# Mutating a minibinder against a cytidyltransferase-like protein

The target is a cytidyltransferase-like protein from the Bacteroidota/Chlorobiota group.

Target sequence: MTDKTVMASGCFDLLHAGHIAFFKTAAKYGKLHVFLGRDENLKLLKGKAPYFSQEERKFMVGAVRFVEQAYIASGMGMLDFADDMRALKPDYFIVNSDGFTPGKK

Starting binder: MKTYKIIFIKGALGGILIEIEIENGDIKLLIFSKKSKSVKEIRVKSYKELVEALREVLSDLENIDEVLEFLEELFKFLEELEND

A model of the two together, with the target as the first chain:
Amino acid sequence: MTDKTVMASGCFDLLHAGHIAFFKTAAKYGKLHVFLGRDENLKLLKGKAPYFSQEERKFMVGAVRFVEQAYIASGMGMLDFADDMRALKPDYFIVNSDGFTPGKK
Amino acid sequence: MKTYKIIFIKGALGGILIEIEIENGDIKLLIFSKKSKSVKEIRVKSYKELVEALREVLSDLENIDEVLEFLEELFKFLEELEND
């Protein structure tokens, strides 16, 4: 475990083992801060509202052992975390390819 | 000068890990395959070359176009941040 700051972003609706494995891997690089996409942003980007609200997703992700803290992303669009990244100044940003839907939109 | 490491995870339960280190315009990729237990190192000199390298490395992804679209926007943002 290091004192580095690690940032991840995503929807994380309907948490599953793949999400937990992703957090576990990301946390190996330091203190993991996870930013949850807003309900309205996900509706715009994916065409439907998430199953769990942003507050529920924040609560669930924040309870995961590997997550230092969960947040609601401050922005909208594909890079809804941009201002959050400016503020956090992470040492690492972690991306999971499983969070992207082929051919959608 | 700000340094970012971007960690790309393909198949979180047993796939490929790509570490991308960006420092003063120098970009280094370390590609770790859990299946083959191999490491490959690639060096590129621009974000454009980085995207081209990632397209080759991730060529078997069904969602490659969506992933690269996101990464291109991310790299543009990181470039702007570097100039701030």

All structures and outcomes here are computed, and none has been confirmed by experiment.

## Trial 1: Lys10→Thr

Lys10, in the binder's first strand, grazes target Ser97. How does threonine compare with the parent, meaning the best design so far?

Prediction: Computed binding is about unchanged, so the parent stays. Threonine grazes Ser97 too, suggesting that this contact does not need lysine's length or charge.

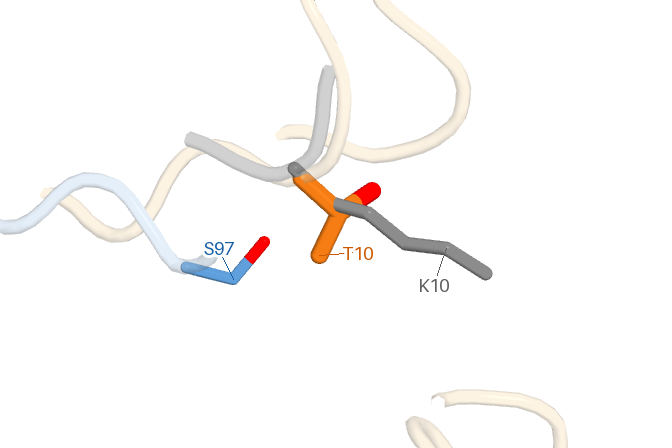
Lys10→Thr beside target Ser97, with the old side chain gray, the new one orange and target residues blue. In every panel, a dashed line is a polar contact in that particular model; the description keeps to bonds found in a majority of the models.

## Trial 2: Ile6→Tyr

Binder Ile6, on the same strand, brushes target Phe93 and Val95. What does an aromatic ring do here?

Prediction: Predicted affinity holds level, and Ile6 stays. Tyrosine rests against Phe93, but binder Ala12 and Leu13 lose contacts, perhaps offsetting that gain.

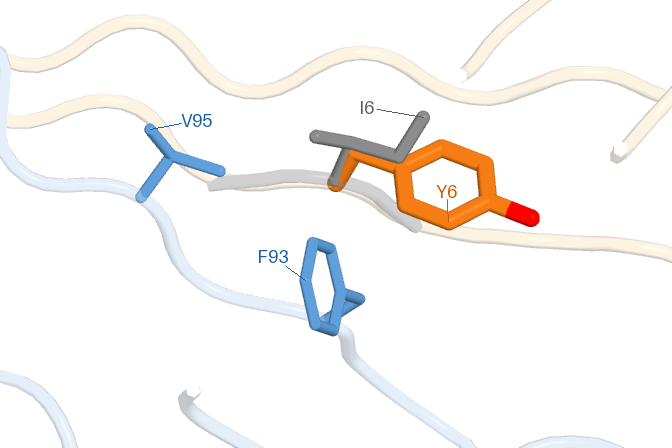
Ile6→Tyr with target Phe93 and Val95.

## Trial 3: Tyr4→His + Ile7→Tyr

Binder Tyr4 lightly touches target Met85, Pro90 and Asp91. Binder Ile7 nestles against target Tyr29, Tyr92 and Ile94, while its backbone hydrogen-bonds to Phe93 and Val95. How does the pair fare?

Prediction: Predicted binding is weaker, and both are dropped. His4 has no stable contact, and Tyr7 only skims Phe93, without the backbone bonds. The ring may be too bulky for the strands to pair, though His4 could also contribute.

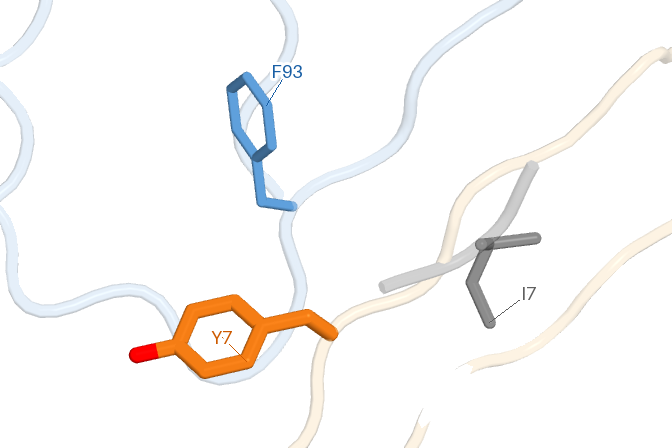
Ile7→Tyr near target Phe93, with the old binder laid onto the new pose.

## Trial 4: Glu69→Lys + Leu74→Gly

On the binder's second helix, Glu69 meets target Met78, and Leu74 lies against target Phe81 and Phe93. What follows from reversing a charge and removing a side chain?

Prediction: Computed binding goes down, so the parent stands. Lys69 still meets Met78, but Gly74 loses both phenylalanines and only grazes target Leu79. Glycine is the likelier cause, since it removes hydrophobic packing and tends to destabilize helices.

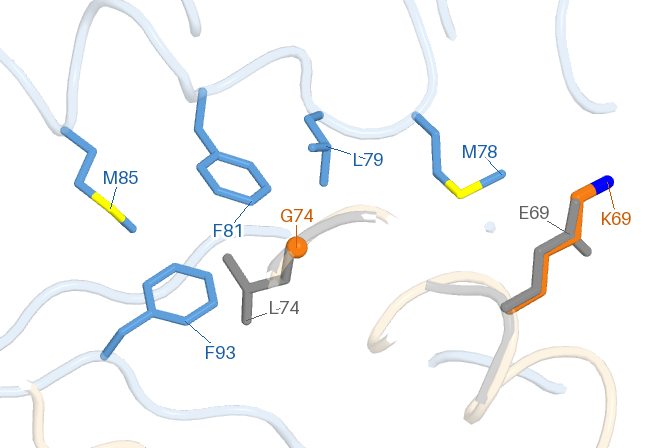
Leu74→Gly + Glu69→Lys with target Met78, Leu79, Phe81, Met85 and Phe93.

## Trial 5: Leu78→Tyr

Further along that helix, binder Leu78 just reaches target Met85. How does tyrosine do in its place?

Prediction: Predicted affinity rises, and Tyr78 joins the parent. It settles against Met85, and binder Gly11 gains a backbone hydrogen bond to target Ser97. The longer side chain probably closes a gap, and aromatic rings pair well with methionine's sulfur.

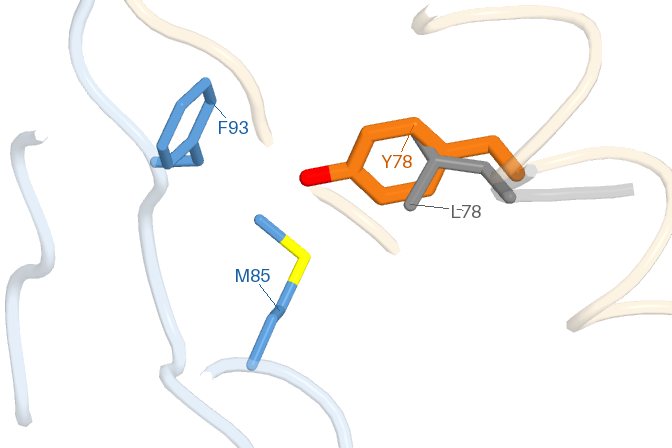
Leu78→Tyr with target Met85 and Phe93.

## Trial 6: Leu17→Val + Phe77→Glu

Leu17, in the binder's second strand, brushes target Thr25 and Tyr29. Binder Phe77 sits among target Leu79, Ala82, Met85 and Arg86. What happens with valine and glutamate there?

Prediction: Predicted affinity falls sharply, and neither is kept. The binder can no longer be placed reliably. Putting a charge into a largely nonpolar patch is a plausible cause, even with Arg86 nearby, but Val17 cannot be ruled out.

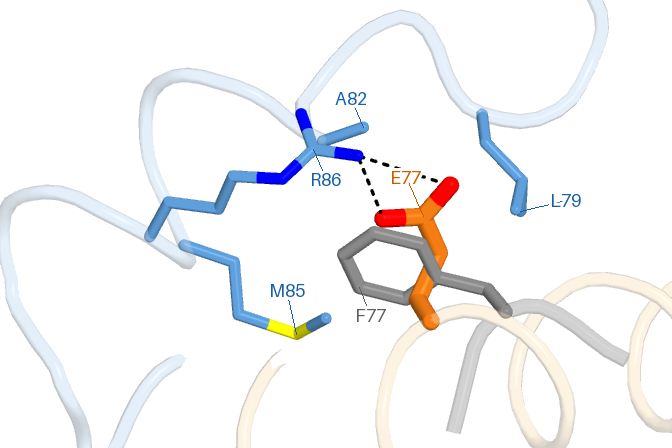
Phe77→Glu with target Leu79, Ala82, Met85 and Arg86.

## Trial 7: Glu73→Phe + Leu81→Trp

Binder Glu73 lies along target Met78 and Leu79, and binder Leu81 leans on target Arg86. What do large rings bring to these helix positions?

Prediction: The pair is computed to be unfavorable and is discarded. Phe73 keeps the same partners, while Trp81 reaches target Met85 and Lys89 as well as Arg86. These contacts do not explain the decline.

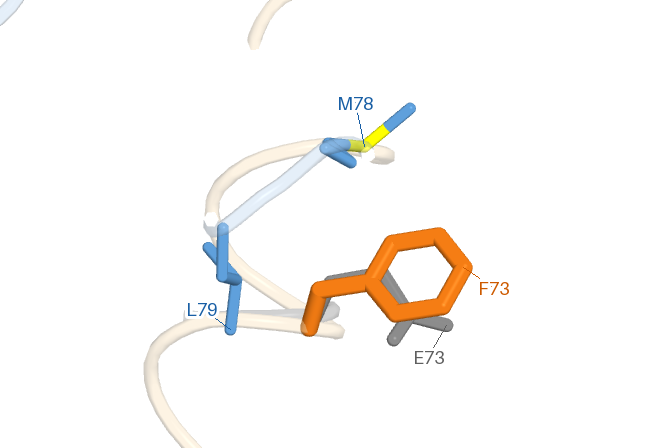
Glu73→Phe with target Met78 and Leu79.

## Trial 8: Phe70→Tyr + Asp84→Glu

Binder Phe70 is surrounded by target Met78, Leu79, Phe81, Phe93, Val95 and Phe100. Asp84, the binder's last residue, grazes target Arg86. Do an added hydroxyl and a longer acid matter?

Prediction: Predicted binding is stronger, and both are carried forward. Tyr70 keeps those neighbors except Phe93, and Glu84 forms a salt bridge with Arg86, although binder Gly11 loses its bond to Ser97. Glutamate's extra reach may account for the gain, but neither mutation is tested alone.

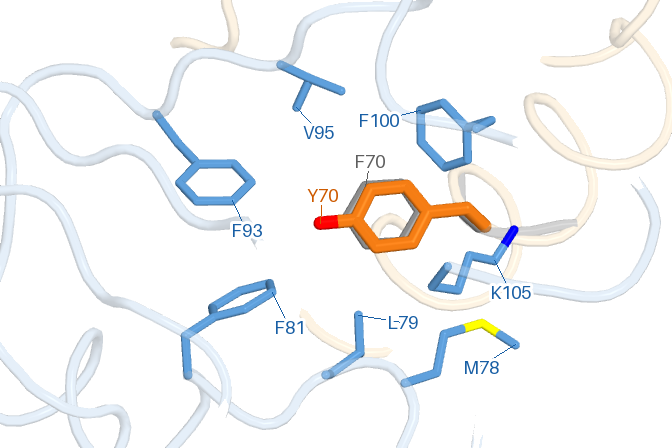
Phe70→Tyr with target Met78, Leu79, Phe81, Phe93, Val95, Phe100 and Lys105.

## Trial 9: Ile7→Val + Leu58→Phe

Binder Ile7 pairs with the target's strand and touches its Tyr29, Tyr92 and Ile94. Leu58, in the binder's first helix, has no lasting target contact. What if one shrinks and the other grows?

Prediction: Computed binding goes up, making this the parent. Val7 preserves the packing and backbone bonds, Phe58 reaches target Ser97, and binder Ile6 now rests on target Phe93. Valine suits a strand and phenylalanine may fill spare room, but their shares cannot be separated.

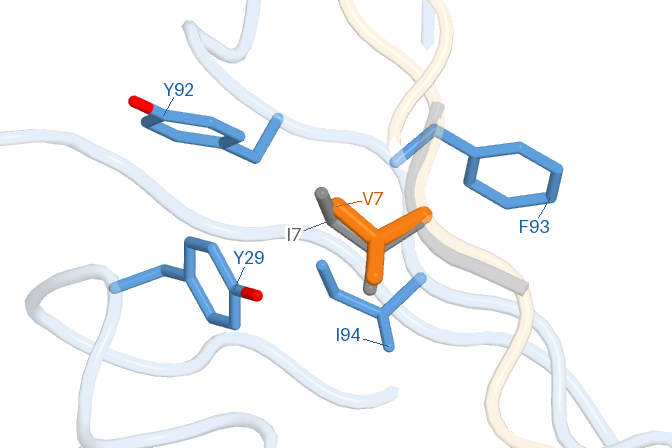
Ile7→Val with target Tyr29, Tyr92, Phe93 and Ile94.

## Trial 10: Lys10→Val

In this parent, binder Lys10 presses against target Ser97. How does valine compare?

Prediction: Predicted binding is much weaker, so Lys10 remains. Val10 still meets Ser97, but binder Ile6 loses target Phe93 and binder Phe58 loses Ser97, while binder Glu62 and Asn63 gain contacts. The binder may be shifting. Similarly shaped threonine was neutral in an earlier parent, so either polarity matters here or the surroundings have changed.

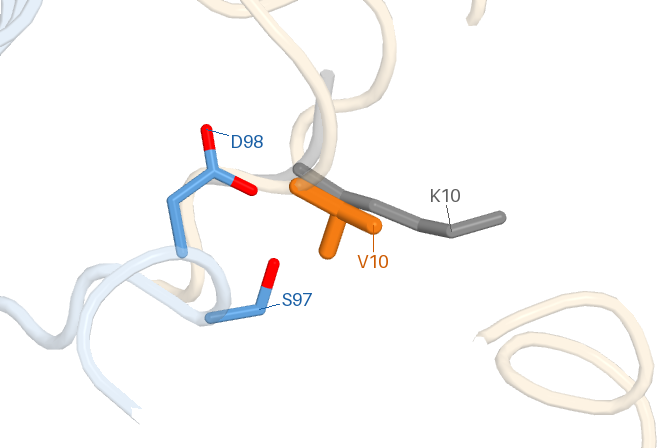
Lys10→Val with target Ser97 and Asp98.

## Trial 11: Leu71→Met

Leu71, in the binder's second helix, makes no consistent target contact. Does a more flexible side chain change anything?

Prediction: Predicted affinity stays about the same, and Leu71 is retained. Methionine also stays clear of the target, probably making this a tolerable exchange of similar nonpolar residues.

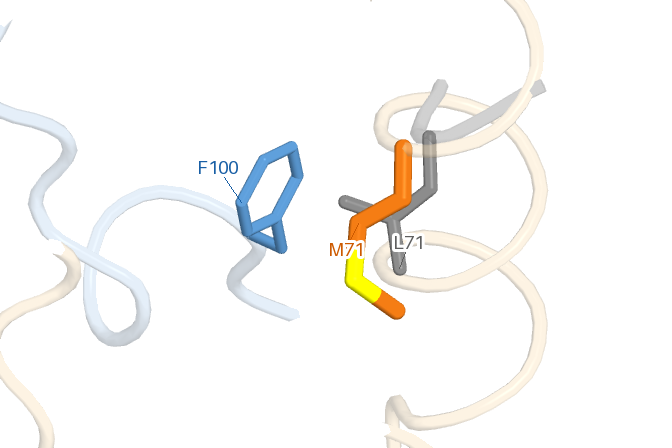
Leu71→Met with target Phe100.

## Trial 12: Phe8→Ile + Ala12→Gly

Binder Phe8 touches target Val95 and Phe100, and binder Ala12 hydrogen-bonds through its backbone to target Asp98. What comes of trimming both?

Prediction: The pair is computed to be roughly neutral and is not adopted. Ile8 keeps Val95 but loses Phe100, suggesting that the ring is dispensable. Gly12 retains the Asp98 bond, which needs no side chain.

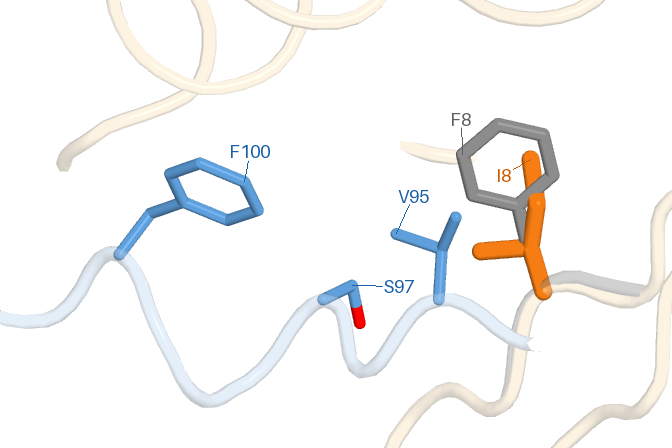
Phe8→Ile with target Val95, Ser97 and Phe100.

## Trial 13: Leu61→Ile + Leu74→Ile

Leu61, in a binder loop, skims target Ser97, while binder Leu74 contacts target Phe81 and Phe93. Is isoleucine interchangeable with leucine here?

Prediction: Computed binding goes down steeply, and both leucines stay. Ile61 loses contact, and Ile74 only brushes target Leu79, Phe81, Phe93 and Val95. Isoleucine branches closer to the backbone, which may spoil the helix's fit. As with Gly74, a second mutation clouds the cause.

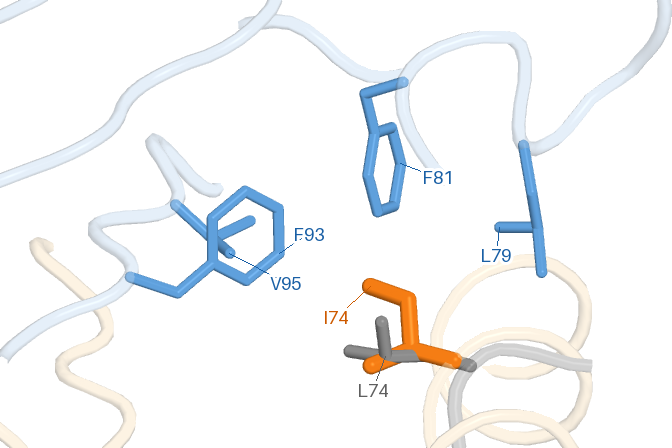
Leu74→Ile with target Leu79, Phe81, Phe93 and Val95.

## Trial 14: Glu73→Lys

Binder Glu73 still flanks target Met78 and Leu79. Does the sign of its charge matter?

Prediction: Predicted binding is essentially the same, leaving the parent in place. Lysine touches the same residues, so the contact probably relies on the side chain's carbon stem.

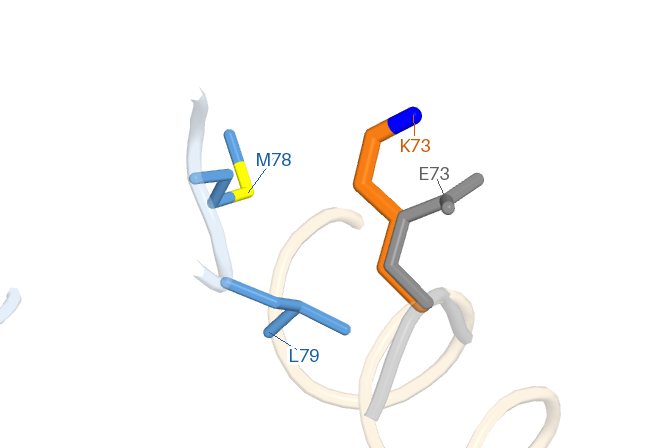
Glu73→Lys with target Met78 and Leu79.

## Trial 15: Lys10→Val + Ser46→Thr

Binder Lys10 contacts target Ser97, whereas Ser46, in a binder loop, has no regular target partner. How does valine fare alongside this loop mutation?

Prediction: Predicted affinity again falls a long way, and both are rejected. Val10 only grazes Ser97, Thr46 stays off the target, and the other contacts shift as in trial 10. Since valine alone produced a large drop, it is the probable cause.

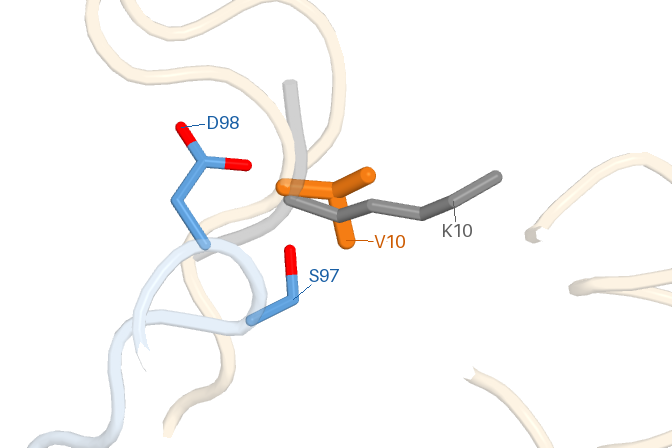
Lys10→Val with target Ser97 and Asp98.

## Trial 16: Val7→Arg

Binder Val7 sits against target Tyr29, Tyr92 and Ile94, its backbone bonded to Phe93 and Val95. What does a long, charged side chain do here?

Prediction: Arginine is computed to be strongly unfavorable, so Val7 stays. No reliable bound arrangement emerges. Taken with the isoleucine, valine and tyrosine results, this suggests a snug site suited to compact, nonpolar side chains.

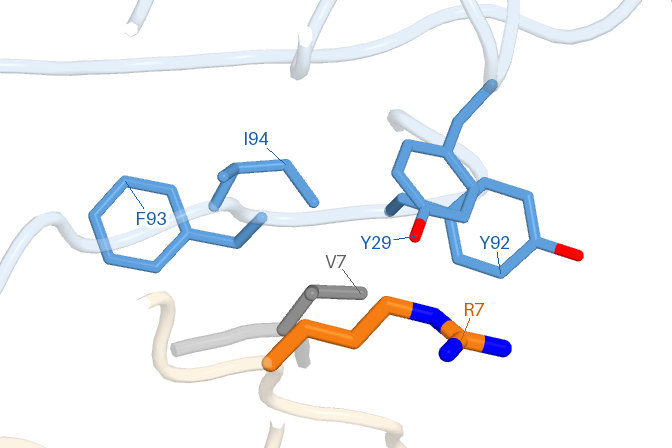
Val7→Arg with target Tyr29, Tyr92, Phe93 and Ile94.

## The final design

The best design comes from trial 9 and carries Ile7→Val + Leu58→Phe + Phe70→Tyr + Leu78→Tyr + Asp84→Glu. Its predicted binding is much stronger than the starting binder's, and its interface is modelled with confidence.

Final binder: MKTYKIVFIKGALGGILIEIEIENGDIKLLIFSKKSKSVKEIRVKSYKELVEALREVFSDLENIDEVLEYLEELFKFYEELENE

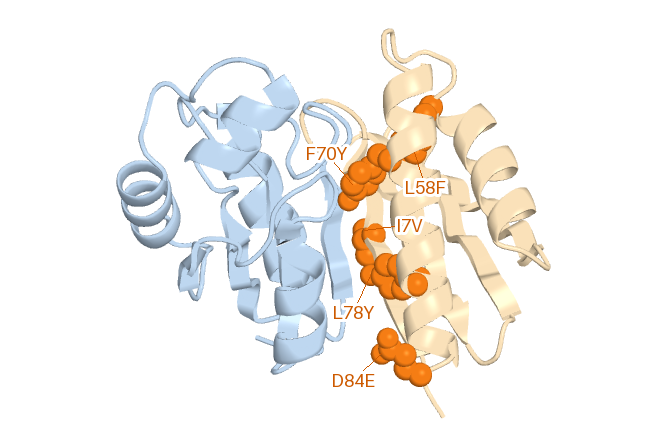
The whole final complex, with the target pale blue, the binder pale orange and side chains that differ from the start as orange spheres.

## What this target wants

The predictions favor a binder strand that pairs with the target's backbone at Phe93, Val95 and Ser97. Binder position 7 suits valine or isoleucine against target Tyr29, Tyr92 and Ile94, while binder Ile9 covers target Phe22, Thr25 and Ile94. Near target Ser97, the favored design has lysine at binder position 10 and phenylalanine at 58.

They also favor a helix with a hydrophobic face: an aromatic at binder position 70 against target Met78, Leu79 and Phe100, leucine at 74 against Phe81 and Phe93, and Phe77 and Tyr78 around Met85. Binder Glu80 and Glu84 form salt bridges with target Arg86, while binder position 73 accepts glutamate or lysine.

They argue against arginine at binder position 7 and valine at 10. On the less certain evidence of paired mutations, they also disfavor tyrosine at 7, glycine or isoleucine at 74, glutamate at 77, and large rings at 73 and 81 together.